# Fitting a minibinder to the Toprim domain of RecR

A methionine projects from a helix of the target, and both helices of a 63-residue minibinder rest against its flexible, oily side chain. The target is the Toprim domain of recombination protein RecR from Francisella tularensis subsp. holarctica.

Target sequence: TKLCIIESMLDMIAIEEAGIYRGKYFVLNGRISPLDGIGPSELKLDILQQIIADRKIDEVILAISPTVEGETTAHFISQMIAKDIKISRIGFGVP

Starting binder: MTKEELYALMIASQNRFLDELFKKPKAEQERLYRKLTEMEEIEGDPELLARLMAIYEKRKAAQ

Backbone model:
Amino acid sequence: TKLCIIESMLDMIAIEEAGIYRGKYFVLNGRISPLDGIGPSELKLDILQQIIADRKIDEVILAISPTVEGETTAHFISQMIAKDIKISRIGFGVP
Amino acid sequence: MTKEELYALMIASQNRFLDELFKKPKAEQERLYRKLTEMEEIEGDPELLARLMAIYEKRKAAQ
């Protein structure tokens, strides 16, 4: 079972319109930013871990912007996920 | 970021989502809406979810 991690609910519409993924989503509603005081708890990453375990997710797809904050967030998520779970990235060109 | 600023961003996100959603064919509107509400039921703020659902139903009835 796959789970796609997106930054905002608008990203779901863009991904669905592109036709590259039709599964379930998890919305971060932010990114890790030390300057703004936004860490893993503010992004509900504890809930993400619980969903991955409860729903028996075997692949996590990161649909996160290639900004410095986005790469930081993606890295943190990659480190928190169990090693037997496949991690992938989706690139999309939504402005 | 304060809680008030975060709440305002979530409201703006909902408004933009709904605007884009209603540009889609009706069958896609219902499919995408269900995907979002099922996700938000698990991870979302109940008050924000209720706001989203109320506006969706109102706009759907006017369509």

Every structure and every effect on binding described here is computed by a predictive model, not measured. Each mutant is compared with the parent sequence, the best design so far, and all mutations are in the binder.

## Histidine in place of Leu21, methionine in place of Lys24

Leu21, in the first helix, grazes target Ile13, while the binder's loop residue Lys24 forms a salt bridge with target Glu17. The mutant is far less likely to bind, by the model, and is discarded. It cannot be placed reliably on the target, so loss of the charge pair is only a possible explanation.

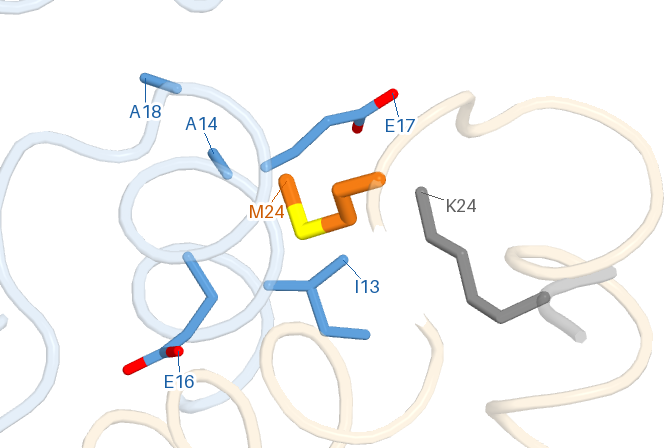
Methionine (orange) in place of Lys24 (gray), overlaid on the parent's pose, near target Ile13, Glu16 and Glu17 (blue). In every panel, a dashed line is a polar contact in that particular model; some don't hold up in repeat predictions, and the text doesn't count them.

## Lysine in place of Arg31, isoleucine in place of Leu36

In the second helix, Arg31 pairs with target Glu16 near target Arg22, and Leu36 leans on target Met9. This mutant is inferior by the score, so the parent sequence stands. Ile36 reaches target Met9 and Met12, but Lys31 finds no lasting partner. The lost salt bridge may outweigh the added packing.

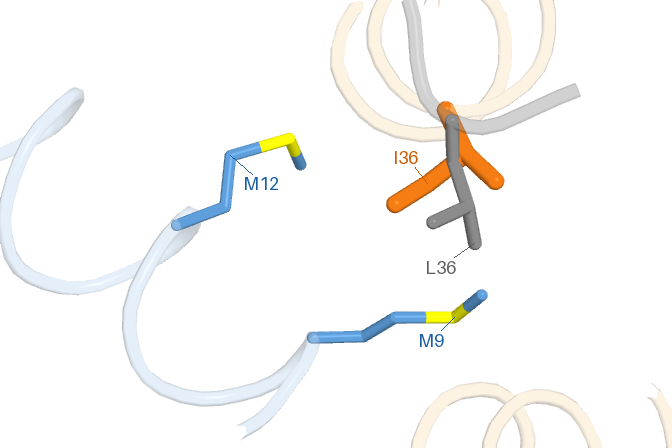
Isoleucine in place of Leu36, beside target Met9 and Met12.

## Aspartate in place of Ser13, tyrosine in place of Glu40, aspartate in place of Ile42

Ser13, in the first helix, brushes target Met9. In the second, Glu40 has no stable partner and Ile42 lies against target Ile51. By the model, the mutant is more likely to bind, and it becomes the parent sequence.

Asp13 nestles against target Ser8 and Met9, hydrogen bonding to the Met9 backbone and to target Asn29. Tyr40 also meets that methionine, and Asp42 forms salt bridges with target Lys24 and Arg55. Both carboxylates seem well matched, one to hydrogen bond donors and the other to positive charges, though no single mutation can be credited.

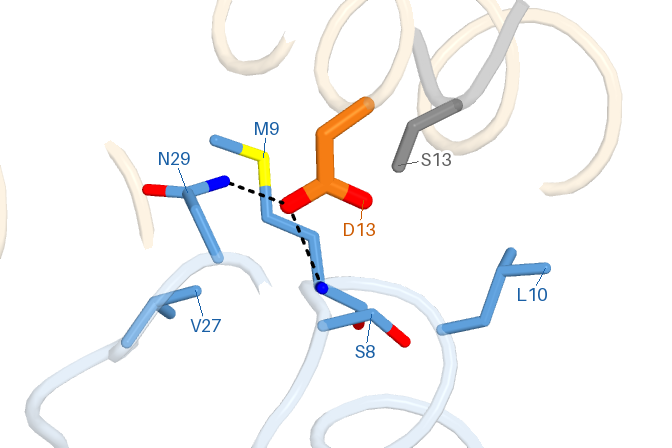
Aspartate in place of Ser13, with target Ser8, Met9 and Asn29.

## Threonine in place of Asp13, glycine in place of Arg31

Asp13 hydrogen bonds to target Met9 and Asn29, and Arg31 pairs with target Glu16. The result is far inferior by the score and is dropped. Thr13 retains only packing against target Met9, and Gly31 has no side chain to offer. Removing polar links from both helices probably explains the fall.

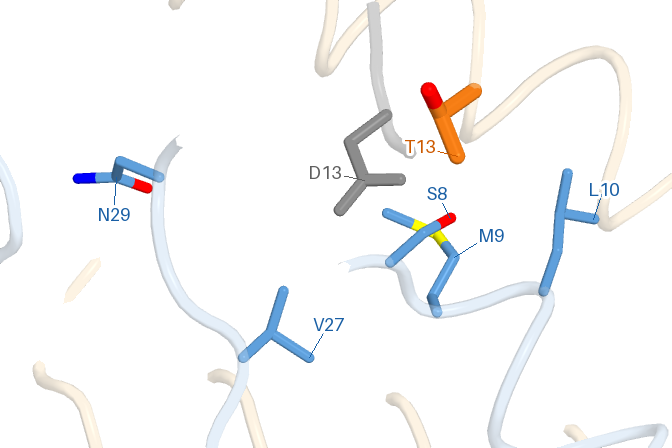
Threonine in place of Asp13, with target Ser8, Met9 and Asn29.

## Phenylalanine in place of Gln14, asparagine in place of Leu36

Gln14 skims target Met9 from the first helix, and Leu36 presses on it from the second. This mutant is superior by the score, and both mutations carry forward.

Phe14 makes no consistent contact, while Asn36 stays against target Met9. Elsewhere, binder Leu6 and Met10 reach target Lys44, although Asp13 loses its hydrogen bond to target Asn29. The binder may settle differently, but the contacts give no clear cause.

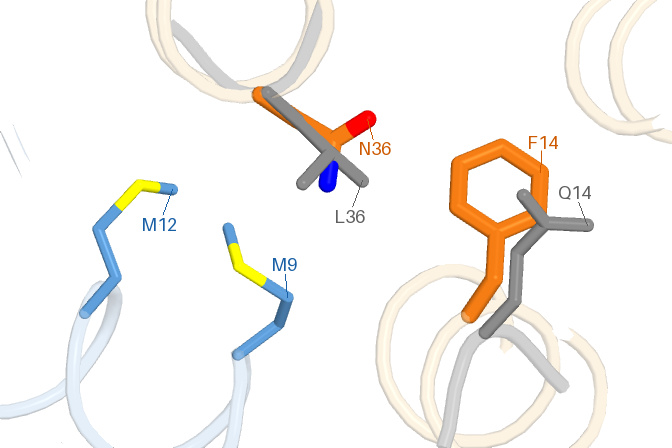
Asparagine in place of Leu36 and phenylalanine in place of Gln14, with target Met9 and Met12.

## Tyrosine in place of Leu21, glycine in place of Lys35

Leu21 lightly touches target Ile13. Lys35, in the second helix, lies along target Met12, Glu16 and Tyr25, pairs with that glutamate, and hydrogen bonds to the backbone of target Arg22 and Gly23. The model makes this mutant far less likely to bind, and it is set aside.

Tyr21 remains marginal, and Gly35 loses all the lysine's contacts. That loss is the likely cause, perhaps compounded by glycine's tendency to loosen helices.

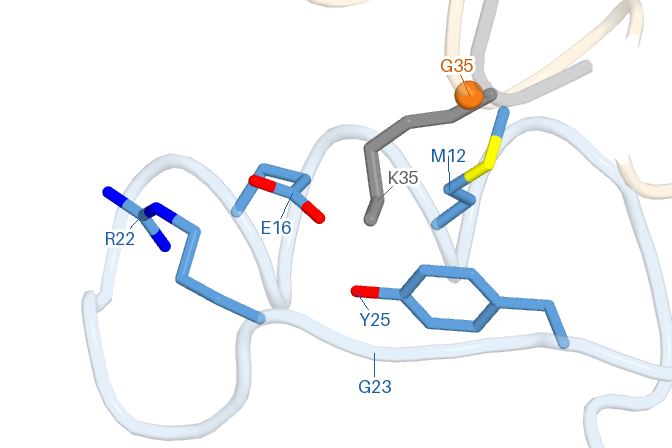
Glycine in place of Lys35, with target Met12, Glu16, Arg22, Gly23 and Tyr25.

## Arginine in place of Leu6, isoleucine in place of Leu9

In the first helix, Leu6 rests on target Lys44, and Leu9 just reaches target Asn29. The mutant is more likely to bind, by the model, and replaces the parent sequence. Arg6 hydrogen bonds to the backbone of target Glu42, Ile9 fits against target Asn29, and binder Glu43 gains packing with target Lys44. Any of these could contribute.

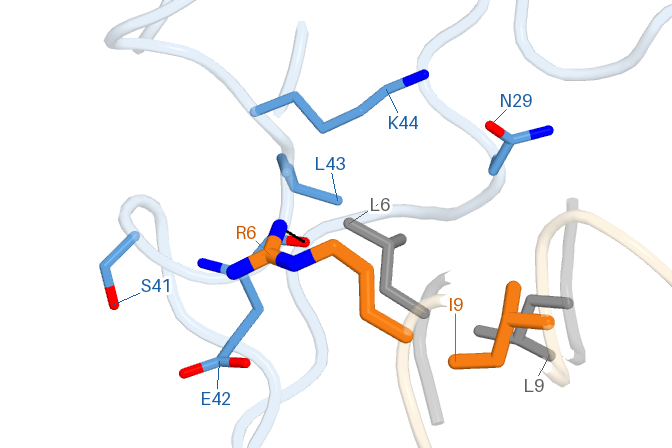
Arginine in place of Leu6 and isoleucine in place of Leu9, near target Asn29, Glu42 and Lys44.

## Arginine in place of Met1, serine in place of Leu32

The terminal Met1 touches target Glu42, and Leu32, in the second helix, covers target Met12 and Glu16. By the score, this pair is far inferior and is not kept. Arg1 gains a salt bridge to target Glu42, but Ser32 scarcely reaches target Met12, and binder Lys35 loses its salt bridge. Serine is probably too short to cover this patch.

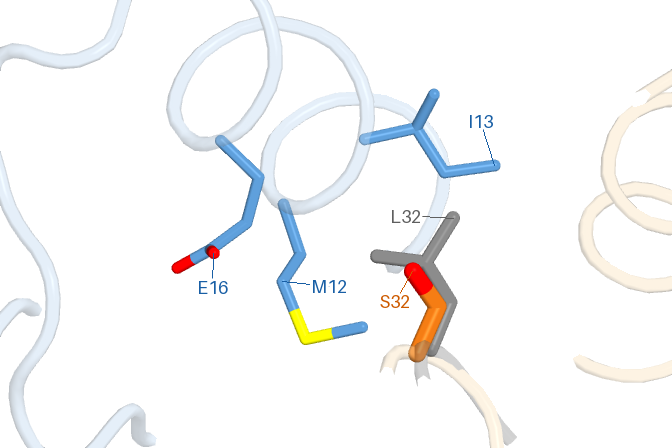
Serine in place of Leu32, with target Met12, Ile13 and Glu16.

## Aspartate in place of Arg6, methionine in place of Asp42

Arg6 bonds to the backbone of target Glu42. Binder Asp42 pairs with target Lys24 and Arg55 and touches target Ile51. The mutant is less likely to bind, by the model, leaving the parent sequence unchanged.

Asp6 finds a salt bridge with the target's Arg31. Met42 keeps the aspartate's neighbors but cannot answer their positive charges, which plausibly costs more than the new bridge returns.

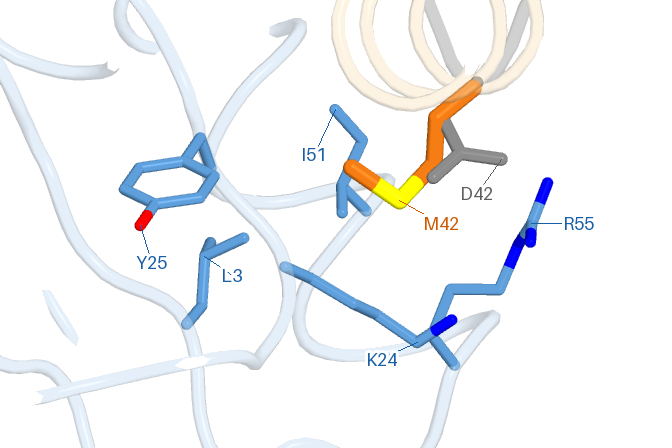
Methionine in place of Asp42, among target Lys24, Ile51 and Arg55.

## Glutamine in place of Leu32, phenylalanine in place of Glu43

Leu32 covers target Met12 and Glu16. Glu43, further along the second helix, touches target Phe26 and Ile47 and pairs with target Lys44. The mutant is about level by the score, and the parent sequence stays.

Gln32 preserves the leucine's contacts, and Phe43 lies against target Phe26, Lys44 and Ile51. Aromatic packing may offset the salt bridges lost at binder positions 35 and 43.

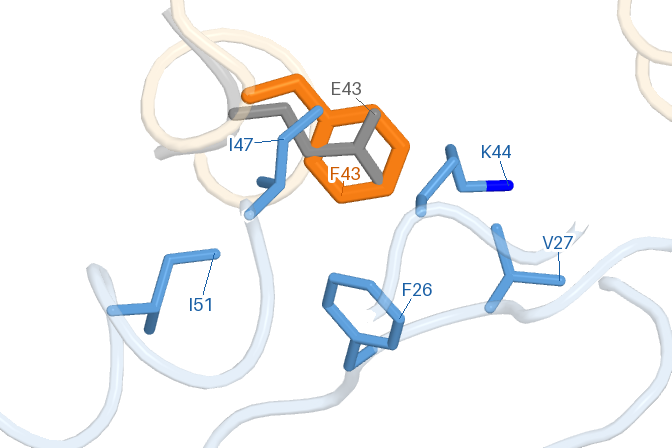
Phenylalanine in place of Glu43, with target Phe26, Lys44, Ile47 and Ile51.

## Asparagine in place of Asp13, isoleucine in place of Lys35

Both original residues hydrogen bond to the target backbone, Asp13 at Met9 and Lys35 at Arg22 and Gly23. By the model, the mutant is far less likely to bind, and it is rejected.

Asn13 keeps only a hydrogen bond to target Asn29. Ile35 still lies along target Met12, Glu16 and Tyr25, but without the salt bridge or backbone bonds. Packing alone apparently cannot replace this set of polar contacts.

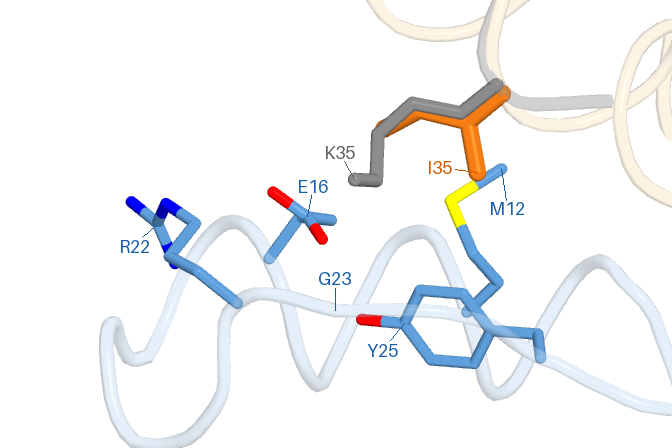
Isoleucine in place of Lys35, with target Met12, Glu16 and Tyr25.

## Tyrosine in place of Arg6, isoleucine in place of Glu43

Arg6 bonds to the backbone of target Glu42, while Glu43 contacts target Phe26, Lys44 and Ile47. This mutant is about as likely to bind, by the model, and is not adopted. Tyr6 rests on target Lys44 and Ile43 on target Ile47, suggesting that these positions can trade polar contacts for packing.

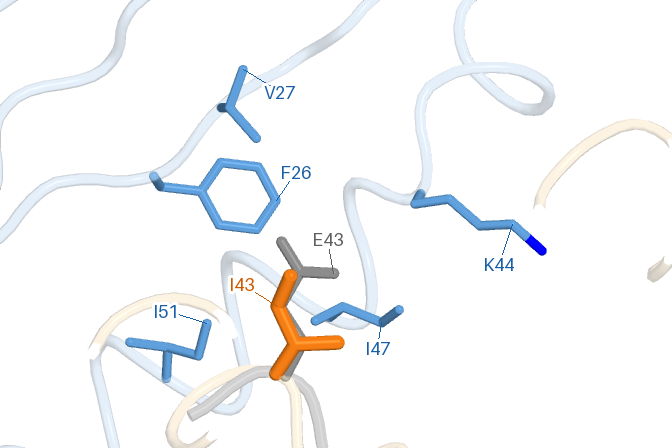
Isoleucine in place of Glu43, near target Phe26, Lys44 and Ile47.

## Arginine in place of Leu32, asparagine in place of Tyr40

Leu32 sits on target Met12 and Glu16, and Tyr40 now touches target Val27. The mutant proves far inferior by the score and is discarded. Arg32 pairs with target Glu16 but leaves target Met12, and Asn40 only grazes target Met9. The added salt bridge seems unable to repay the lost nonpolar contact.

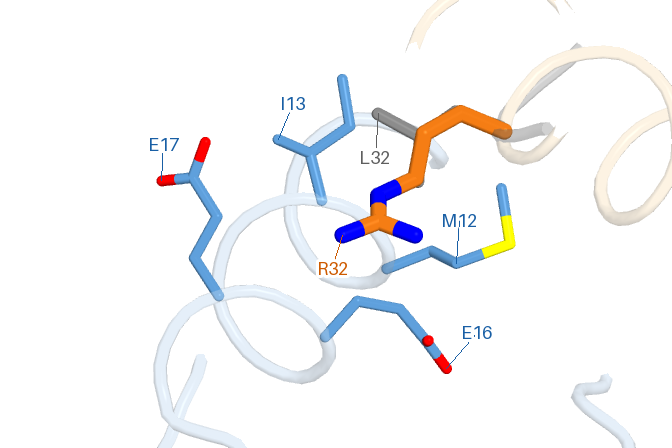
Arginine in place of Leu32, with target Met12, Glu16 and Glu17.

## Arginine in place of Met1, arginine in place of Tyr40

Met1 lies against target Glu42, and Tyr40 against target Val27. By the score, the mutant is superior, and it becomes the parent sequence.

Arg1 makes a backbone hydrogen bond to target Glu42, and binder Asp42 adds packing with target Arg55. Yet Arg40 sits near the like charge of target Lys44, and binder Leu32 and Glu43 lose some packing. The contacts do not readily explain the gain.

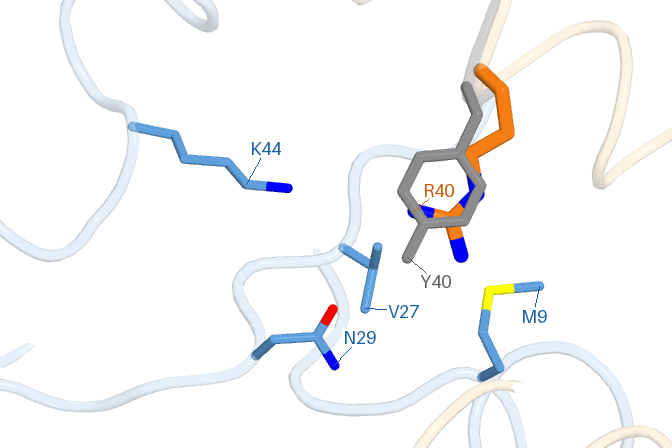
Arginine in place of Tyr40, near target Met9, Val27 and Lys44.

## Tyrosine in place of Arg6, phenylalanine in place of Asn36

Arg6 now has no lasting partner, and Asn36 touches target Met9. The mutant is less likely to bind, by the model, so neither mutation is retained. Tyr6 hydrogen bonds to target Lys44 and Phe36 stays on target Met9, while binder Asp42 loses packing with target Arg55. A bulky ring at position 36 may shift the second helix.

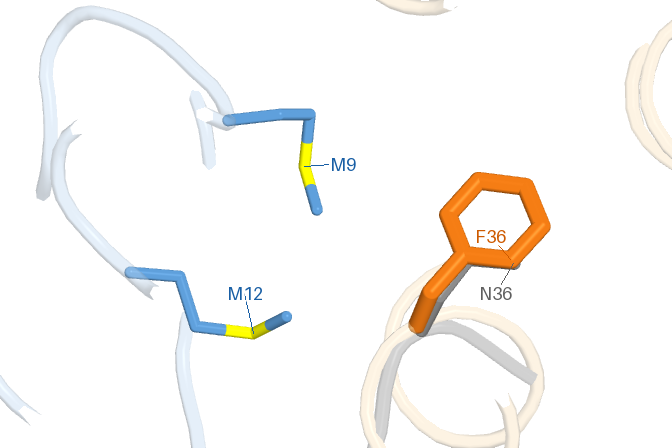
Phenylalanine in place of Asn36, beside target Met9 and Met12.

## Methionine in place of Arg1, leucine in place of Ile9, valine in place of Asp42

Arg1 bonds to target Glu42, Ile9 now just brushes target Asn29, and binder Asp42 bridges target Lys24 and Arg55. This combination is far inferior by the score and is dropped.

Met1 and Leu9 make little or no contact. Val42 touches target Ile51 and Arg55 without forming salt bridges. As with methionine there, the missing negative charge is a likely contributor.

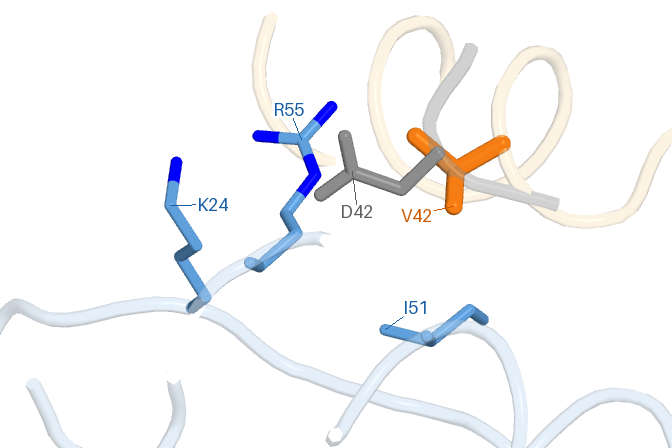
Valine in place of Asp42, with target Lys24, Ile51 and Arg55.

## Alanine in place of Ile9, methionine in place of Leu32, glutamate in place of Arg40

Ile9 skims target Asn29, Leu32 rests on target Glu16, and Arg40 lies near target Lys44. By the model, the mutant is far less likely to bind, and the parent sequence stands.

Ala9 loses contact, Met32 meets target Ile13 and Glu16, and Glu40 forms no salt bridge with target Lys44 despite its opposite charge. Binder Asp13 also lets go of target Asn29, so the harm may be partly indirect.

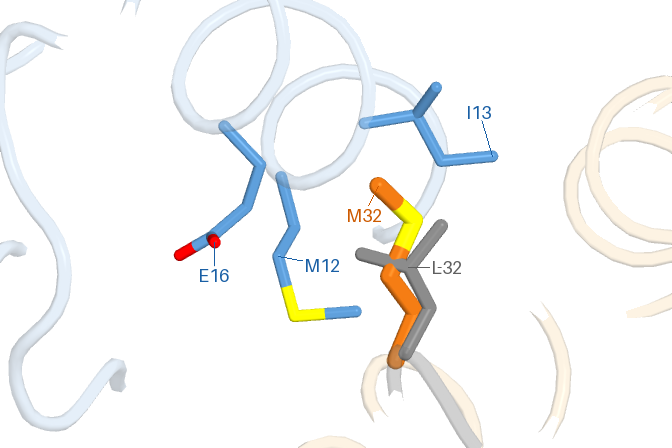
Methionine in place of Leu32, with target Met12, Ile13 and Glu16.

## The resulting design and what the target favors

The best design carries Arg1, Arg6, Ile9, Asp13, Phe14, Asn36, Arg40 and Asp42. It is far superior to the start by the score, and its interface is predicted with confidence.

Final binder: RTKEERYAIMIADFNRFLDELFKKPKAEQERLYRKNTEMREDEGDPELLARLMAIYEKRKAAQ

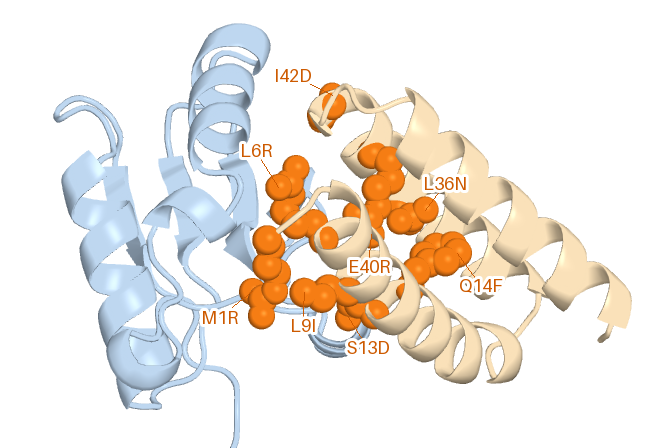
The final complex, with the target pale blue, the binder pale orange and side chains that differ from the start as orange spheres.

Because mutations always come in groups here, preferences at single positions are inferences. The predictions favor a nonpolar center, with binder Phe17 and Met39 around target Met9, held by precisely placed charged side chains. Binder Asp13 hydrogen bonds to the target at Met9 and Asn29. Binder Arg31 and Lys35 pair with target Glu16, the lysine also reaching the target backbone, and binder Asp42 joins target Lys24 and Arg55.

Among the supporting binder positions, the predictions favor leucine at 32, with glutamine apparently tolerated, and asparagine over larger nonpolar residues at 36. Positions 6 and 43 seem to accept varied chemistry. The changes to avoid, by the model, are glycine at contact positions in the second helix, serine, arginine or methionine at 32, and above all the removal of charge at 13, 31, 35 or 42, even when the replacement still packs against the target.